A methionine on one of the target's β-strands lay where the two antibody chains met, touched by a tryptophan and a tyrosine from VH and a valine from VL. The target was a DUF2922 domain-containing protein from Eubacteriales, possibly a single domain of it, and the binder was an antibody Fv.

Target sequence: MAKSLIMVFQNEAGKNVSISIPNVKDEITENDVKVVMQNIIEKNIFTSTGGDLITIMSAQVVNRDVQELSVR

Starting design: VH: EVQLVESGGGLVQPGGSLRLSCAASGFTSGSGWIHWVRQAPGKGLEWVASIDMDEGDKYYADSVKGRFTISADTSKNTAYLQMNSLRAEDTAVYYCARPSDRPRYGVYFAYWGQGTLVTVSS VL: DIQMTQSPSSLSASVGDRVTITCRASQSVLNALAWYQQKPGKAPKLLIYSASSLQSGVPSRFSGSRSGTDFTLTISSLQPEDFATYYCQQGLAVPFTFGQGTKVEIK

The predicted pose of the binder on its target:
Amino acid sequence: MAKSLIMVFQNEAGKNVSISIPNVKDEITENDVKVVMQNIIEKNIFTSTGGDLITIMSAQVVNRDVQELSVR
Amino acid sequence: EVQLVESGGGLVQPGGSLRLSCAASGFTSGSGWIHWVRQAPGKGLEWVASIDMDEGDKYYADSVKGRFTISADTSKNTAYLQMNSLRAEDTAVYYCARPSDRPRYGVYFAYWGQGTLVTVSS
Amino acid sequence: DIQMTQSPSSLSASVGDRVTITCRASQSVLNALAWYQQKPGKAPKLLIYSASSLQSGVPSRFSGSRSGTDFTLTISSLQPEDFATYYCQQGLAVPFTFGQGTKVEIK
Repeated sequence: MAKSLIMVFQNEAGKNVSISIPNVKDEITENDVKVVMQNIIEKNIFTSTGGDLITIMSAQVVNRDVQELSVR
Repeated sequence: EVQLVESGGGLVQPGGSLRLSCAASGFTSGSGWIHWVRQAPGKGLEWVASIDMDEGDKYYADSVKGRFTISADTSKNTAYLQMNSLRAEDTAVYYCARPSDRPRYGVYFAYWGQGTLVTVSS
Repeated sequence: DIQMTQSPSSLSASVGDRVTITCRASQSVLNALAWYQQKPGKAPKLLIYSASSLQSGVPSRFSGSRSGTDFTLTISSLQPEDFATYYCQQGLAVPFTFGQGTKVEIK
């Protein structure tokens, strides 16, 4: 089961910016995610067209299941 | 001249509904966010909900999730807070607020309206 | 959620005194900390943003500082118009949260 972490920030222009990390571990915790998101802001690792990331808006883990349908 | 004007407050019974409005004017650029912050009589400030009027993203405090709905009419530069299933603890002055035109290093409320009083009482 | 704890809850001081109000975050908020002044019957007014930056139009006797998760608002020489309640607010993460307030009374 493939899990992705989606982290949503606000930048200096007041726009939401999403960063997605594929294939995260099943045991990832909320505290792990909080630390990562704060580091992203503090270290200024990502540049967006609207400036630096300044605020943590949301985060979610998304599970994706694929069911092939027989259409031939 | 930047202005925020709240309206729609009043007296309502528990379980009732009200819709608040926040009319914004004089903003030329910057963040499209409108925030609702409330203050119960004699108490502190509590963030309630936010909307990005440009993109439609919405956020709610846990205390109001499922009961309050924030929305916007961009043609009128107005945000709305639909408050359903009101409780006595929702009694407060409701302020709308905006960040500065160029928010930096976090979200801070640079502009505030005068507030509108909501009283939820039998 | 990030809790913001202010101290003291109230204080009395004389005109000209140096007044210090503290705010502690339950976890790191970096420099994303604001201070507001609120007078009875009025909306809050932003004084300090980003822990130490003075908002336009605010007198220079107001200043802010940070030490880790502890934040301080200082009024260097209290004036009669500074009678008010002061709130801190973290702006790093939704939900945005406020301290419970500090009431400053002039002797």

All structures and binding outcomes here were computed, and none was measured. Numbering runs sequentially along each chain. Antibody residues are marked VH or VL, and unmarked residues, such as that methionine, M57, belong to the target. Each mutant was made from the incumbent, the best design so far, and its substitutions were carried forward only where stated.

## Mutant 1

VH S31D, Y59I and P103R replaced a serine grazing A13 and G14, a tyrosine that hydrogen-bonded to N16 and rested on M57, and a proline lying against I54. Relative to the incumbent, they made the antibody a far poorer predicted binder. No reliable pose emerged, so contacts could not explain the loss.

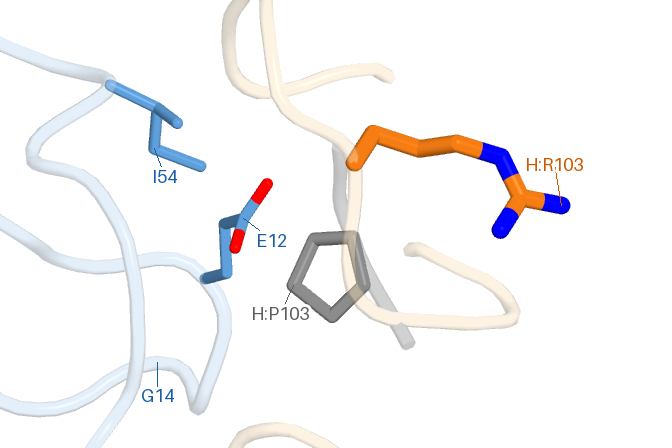
VH P103R, overlaid on the earlier pose near E12, G14 and I54, with the old side chain gray, the new one orange and target residues blue. Here and below, any dashes link polar atoms that lie close in one sampled model; the text counts only contacts that most of the models share.

## Mutant 2

VH R102K changed an arginine that brushed E12, while VL S28F and G91A changed residues whose backbones hydrogen-bonded to Q38 and T55, respectively. Predicted affinity came out about even with the incumbent's. Both hydrogen bonds faded to marginal contacts, the lysine found no steady partner, and some packing on G14 and T55 disappeared. Those interactions were apparently dispensable in this combination.

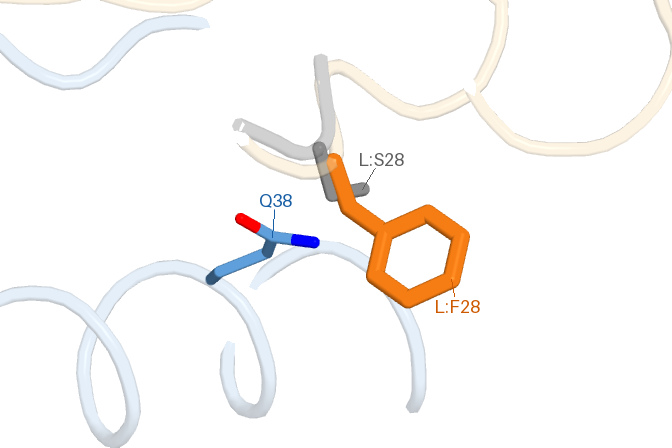
VL S28F beside target Q38.

## Mutant 3

VH D57Q and Y59I altered both hydrogen-bond partners of N16, including the ring on M57, and VH R104H replaced an arginine salt-bridged to E12. The prediction classed this mutant as strongly affinity-reducing. Its placement was uncertain, though disturbing several polar contacts together was a plausible cause.

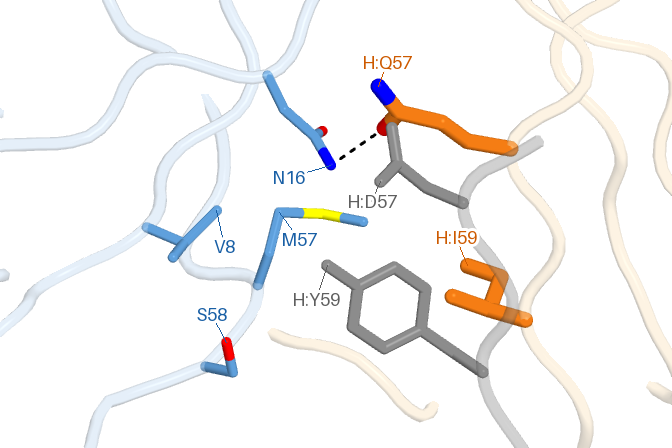
VH Y59I and D57Q with target V8, N16, M57 and S58.

## Mutant 4

VH G106S added a side chain where glycine had skimmed I54 and T55. It seemed to hurt predicted binding. The serine hydrogen-bonded to Q10 and VH Y105 settled against E12, but VH W33 lost its packing on G14. The loop may have needed glycine's small size or flexibility more than another hydrogen bond.

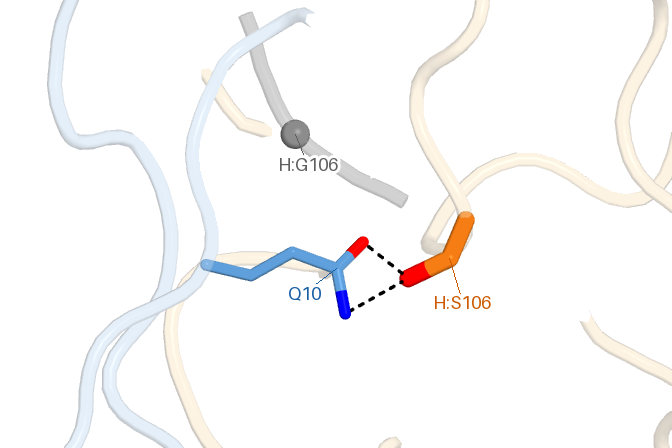
VH G106S near target Q10, with the old binder overlaid on the new pose.

## Mutant 5

VH S31L and D52N changed residues lightly touching G14, and VH Y59I removed the tyrosine spanning N16 and M57. Together they made the antibody a much poorer predicted binder than the incumbent. The leucine had no steady contact, the asparagine hydrogen-bonded to the G14 backbone, and the isoleucine scarcely reached M57. Both hydrogen bonds to N16 vanished, as did the salt bridge from VH D54 to K15, suggesting that the polar network around CDR-H2 had loosened.

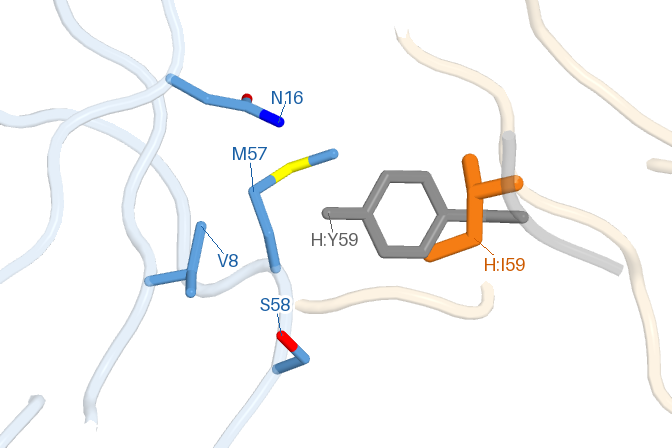
VH Y59I among target V8, N16, M57 and S58.

## Mutant 6

VH V107I enlarged a residue resting on T55, VL L30Y one against I41 and E42, and VL L92F one against Q38. Predicted affinity came out ahead, and this mutant became the incumbent.

VL F92 kept the backbone hydrogen bond with I56 and now packed against Q38, I41 and I56, bridging helix and strand. VH I107 reached Q10 as well as T55, and VH P103 gained contact with E12. VL Y30 lay on E42 alone, while VL S28 switched its hydrogen bonding from Q38 to E42. Fuller coverage of the two target isoleucines by phenylalanine was a plausible benefit, although no substitution was isolated.

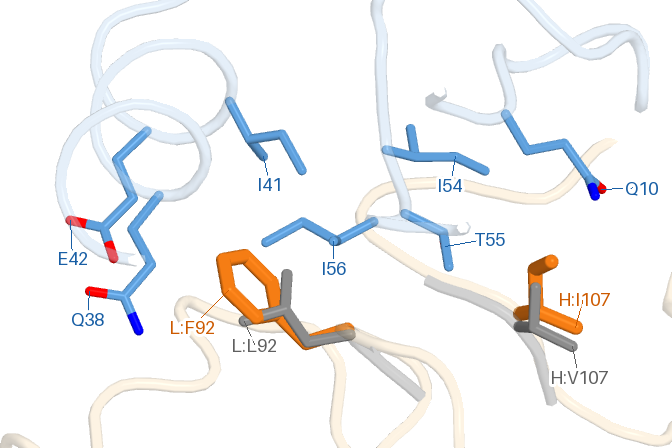
VL L92F and VH V107I with target Q10, Q38, I41, T55 and I56.

## Mutant 7

VH G106D placed an acid beside I54 and T55, VL Y30S removed the ring on E42, and VL F92G removed the ring on Q38, I41 and I56. The computed classification was strongly affinity-reducing. VL G92 retained only its backbone hydrogen bond, and VL S30 hardly met the helix. The aspartate lay against G14, while CDR-H3 rearranged its contacts and lost its salt bridge to E12. Lost packing and a disturbed loop could both have contributed.

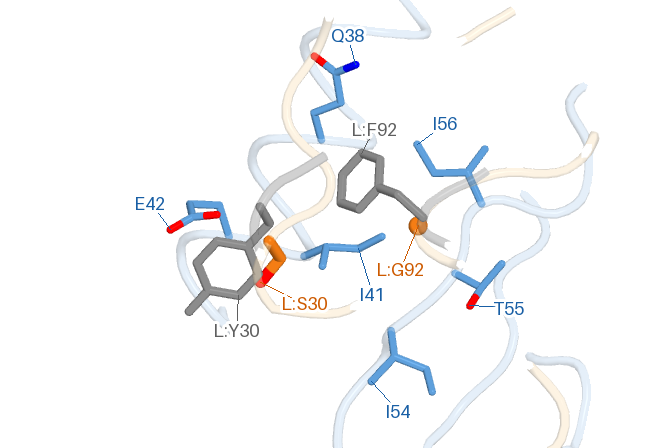
VL F92G and Y30S facing target Q38, I41, E42 and I56.

## Mutant 8

VH D52Y and Y105I changed residues at the fringes of G14 and I54, while VH Y59F removed the hydroxyl from the tyrosine contacting N16 and M57. The combination seemed to hurt predicted binding badly. No dependable pose resulted, leaving crowding near G14 and a missing hydrogen bond to N16 as conjectures.

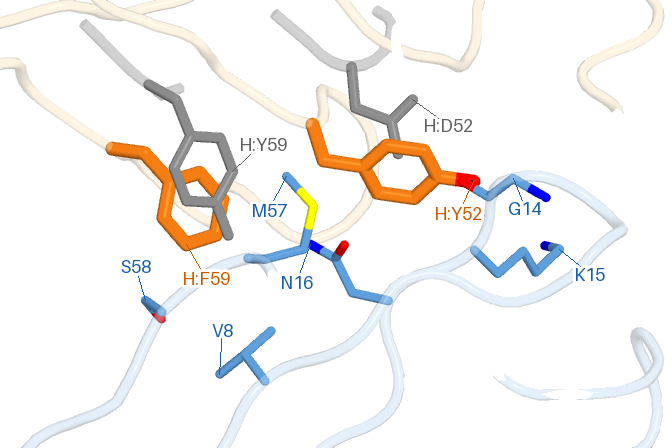
VH Y59F and D52Y near target G14, K15, N16 and M57.

## Mutant 9

VL Y30L and F92L restored the leucines in place of rings covering E42 and Q38, I41 and I56, while VL A93S added a hydroxyl against I56. Relative to the incumbent, this made a poorer predicted binder. The leucines resumed their original contacts, and the serine still touched I56. Since VH I107 remained, the result suggested that one or both rings mattered, though the serine could have shared the blame.

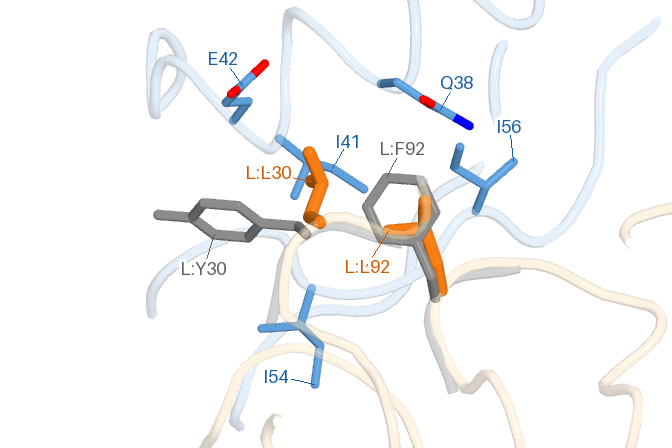
VL F92L and Y30L alongside target Q38, I41, E42 and I56.

## Mutant 10

VH D57E lengthened one partner of N16, VH Y59K put a charge in place of the ring on N16 and M57, and VL F92W enlarged the ring on Q38, I41 and I56. Predicted affinity came out far behind the incumbent's. The complex could not be modelled with confidence, so whether tryptophan fitted remained open.

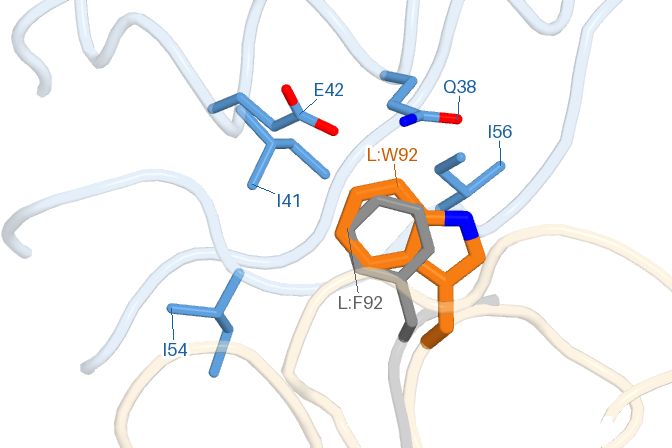
VL F92W with target Q38, I41, E42, I54 and I56.

## Mutant 11

VH W33Y replaced the tryptophan that contacted Q10, G14 and M57 and hydrogen-bonded to the G14 backbone. VH Y105L changed a residue grazing I54, and VL V94F one that paired with the I56 backbone and touched M57. The prediction classed the set as strongly affinity-reducing. Without a trustworthy pose, the loss of the indole could not be weighed against possible crowding at M57.

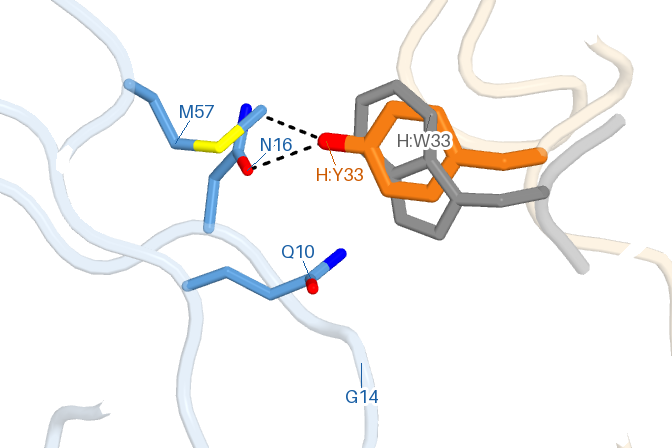
VH W33Y beside target Q10, G14, N16 and M57.

## Mutant 12

VL N31Y changed a CDR-L1 asparagine that had no consistent contact with the target. It seemed to help predicted binding and was carried into the new incumbent. The tyrosine made no steady contact either, so the gain belonged to this substitution but was unexplained by the interface.

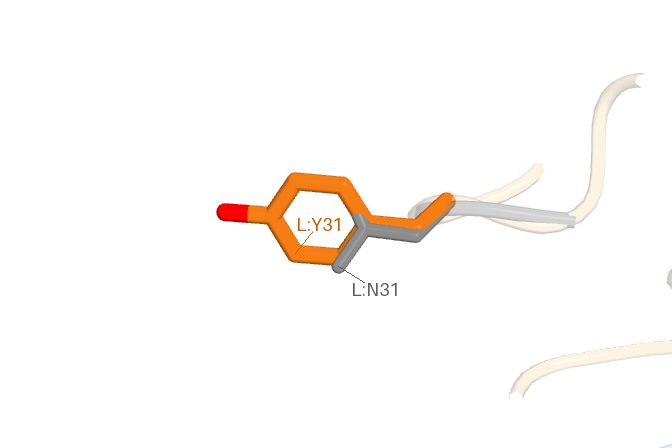
VL N31Y, with no target residue near enough to be drawn.

## Mutant 13

VH E55D changed a residue that only brushed K15 in this incumbent, and VH D101R and R104K changed two that brushed E12. They left the antibody a roughly equivalent predicted binder. VH D55 formed a salt bridge with K15, VH R101 found no steady partner, and VH K104 stayed at the edge of E12. The added charge pair apparently brought little net benefit.

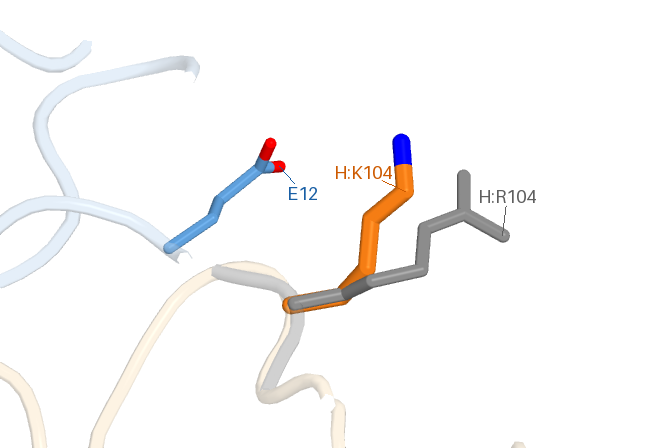
VH R104K next to target E12.

## Mutant 14

VH Y59T shortened the residue on N16 and M57, VL Y30E replaced the ring on E42, and VL V94M lengthened the residue at I56 and M57. Against the incumbent, predicted affinity came out far behind. The methionine preserved the valine's contacts, but the threonine lost touch with the target and the glutamate sat close to E42, which lost its hydrogen bond from VL S28. Charge repulsion probably compounded the loss of VH Y59.

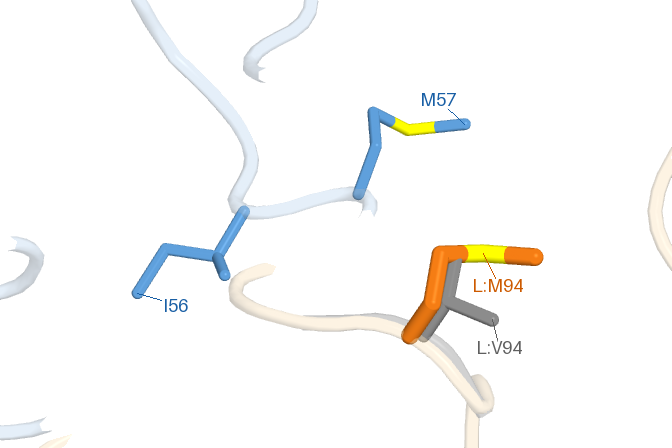
VL V94M against target I56 and M57.

## Mutant 15

VH D101A removed an acid grazing E12, VH P103D replaced the proline on I54, and VH I107V trimmed the residue on Q10 and T55. The computed classification was about affinity-neutral. The alanine skimmed E12 and A13, and the valine kept only T55. VH D103 made a backbone hydrogen bond with E12, and VH R102 gained a salt bridge to it, perhaps offsetting the lost packing.

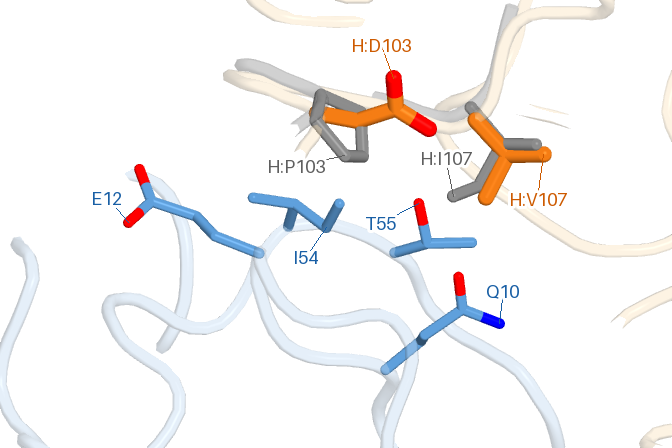
VH I107V and P103D with target Q10, E12, I54 and T55.

## Mutant 16

VH S100L changed a serine without steady target contact, while VH R104K and Y105H changed residues just reaching E12 and I54, respectively. The set seemed to help predicted binding, and all three entered the incumbent. VH K104 packed against E12 and formed a salt bridge with it, while the other two gained no contacts. The same lysine had made no such bridge in mutant 13, so its neighbours may have helped position it.

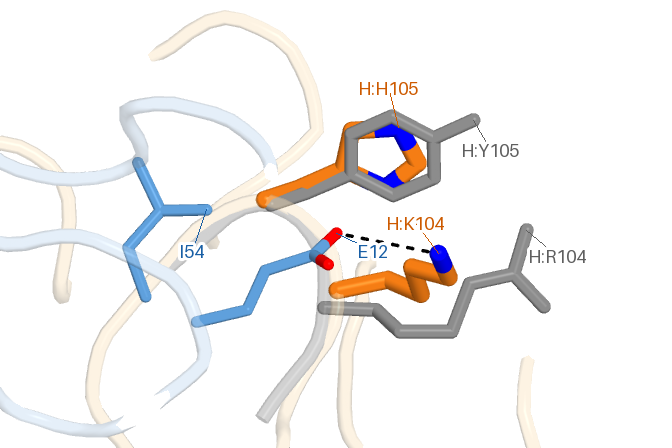
VH R104K and Y105H near target E12 and I54.

## Mutant 17

VL V94D put an acid where valine had paired with the I56 backbone and leaned on M57. Relative to the incumbent, it made the antibody a poorer predicted binder. Both contacts persisted, and VL F96 also reached M57. The likely cost was stripping water from a carboxylate beside a nonpolar methionine.

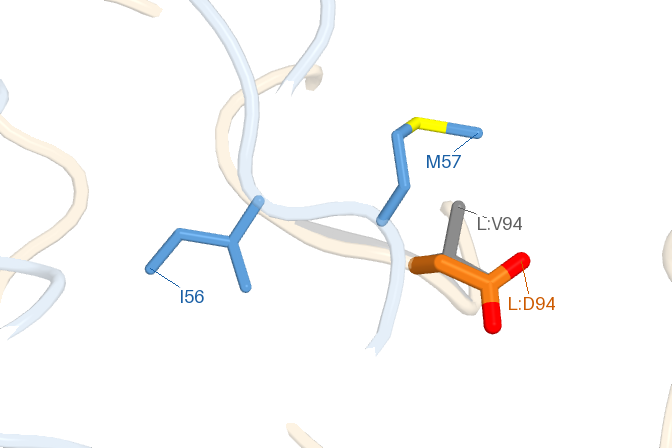
VL V94D beside target I56 and M57.

## The resulting design and the target's preferences

Mutant 16 was the best design overall, with a confidently modelled interface and far better predicted binding than the start. It carried VH S100L, R104K, Y105H and V107I, together with VL L30Y, N31Y and L92F.

Final design: VH: EVQLVESGGGLVQPGGSLRLSCAASGFTSGSGWIHWVRQAPGKGLEWVASIDMDEGDKYYADSVKGRFTISADTSKNTAYLQMNSLRAEDTAVYYCARPLDRPKHGIYFAYWGQGTLVTVSS VL: DIQMTQSPSSLSASVGDRVTITCRASQSVYYALAWYQQKPGKAPKLLIYSASSLQSGVPSRFSGSRSGTDFTLTISSLQPEDFATYYCQQGFAVPFTFGQGTKVEIK

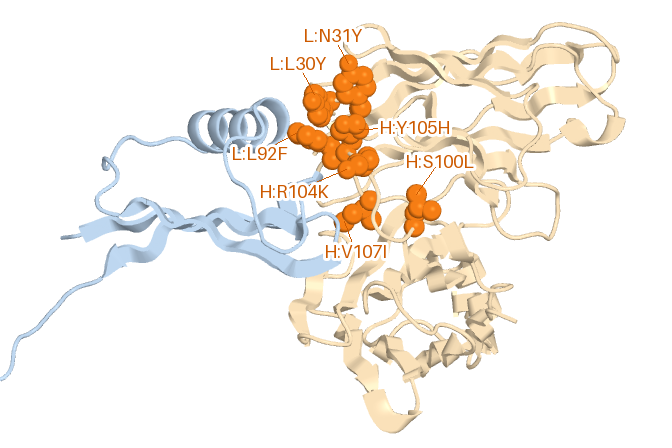
The whole final complex, with the target pale blue, the binder pale orange and side chains that differ from the start as orange spheres.

In VL, the predictions favored backbone pairing with I56 through positions 92 and 94, surrounded by nonpolar packing: VL F92 between helix and strand, VL V94 on M57 and VL F96 on T55. The preferred design also had VL Y30 against E42 and VL Y31, which helped without any evident contact.

In VH, they favored keeping aromatic side chains that also hydrogen-bond, VH W33 at G14 and VH Y59 at N16 and M57. Every mutant lacking that tyrosine fared far worse, although it was never changed alone. Acidic VH D54 and VH E55 met K15, VH D57 bonded to N16, and basic VH R102 and VH K104 met E12. Packing by VH P103 and VH I107 appeared more negotiable.

The clearest changes to avoid were serine in place of VH G106 and aspartate in place of VL V94, each of which lowered predicted affinity alone. With less certainty, the predictions also disfavored replacing VH W33 or VH Y59, shrinking the VL rings facing the helix, and placing an acid beside E42.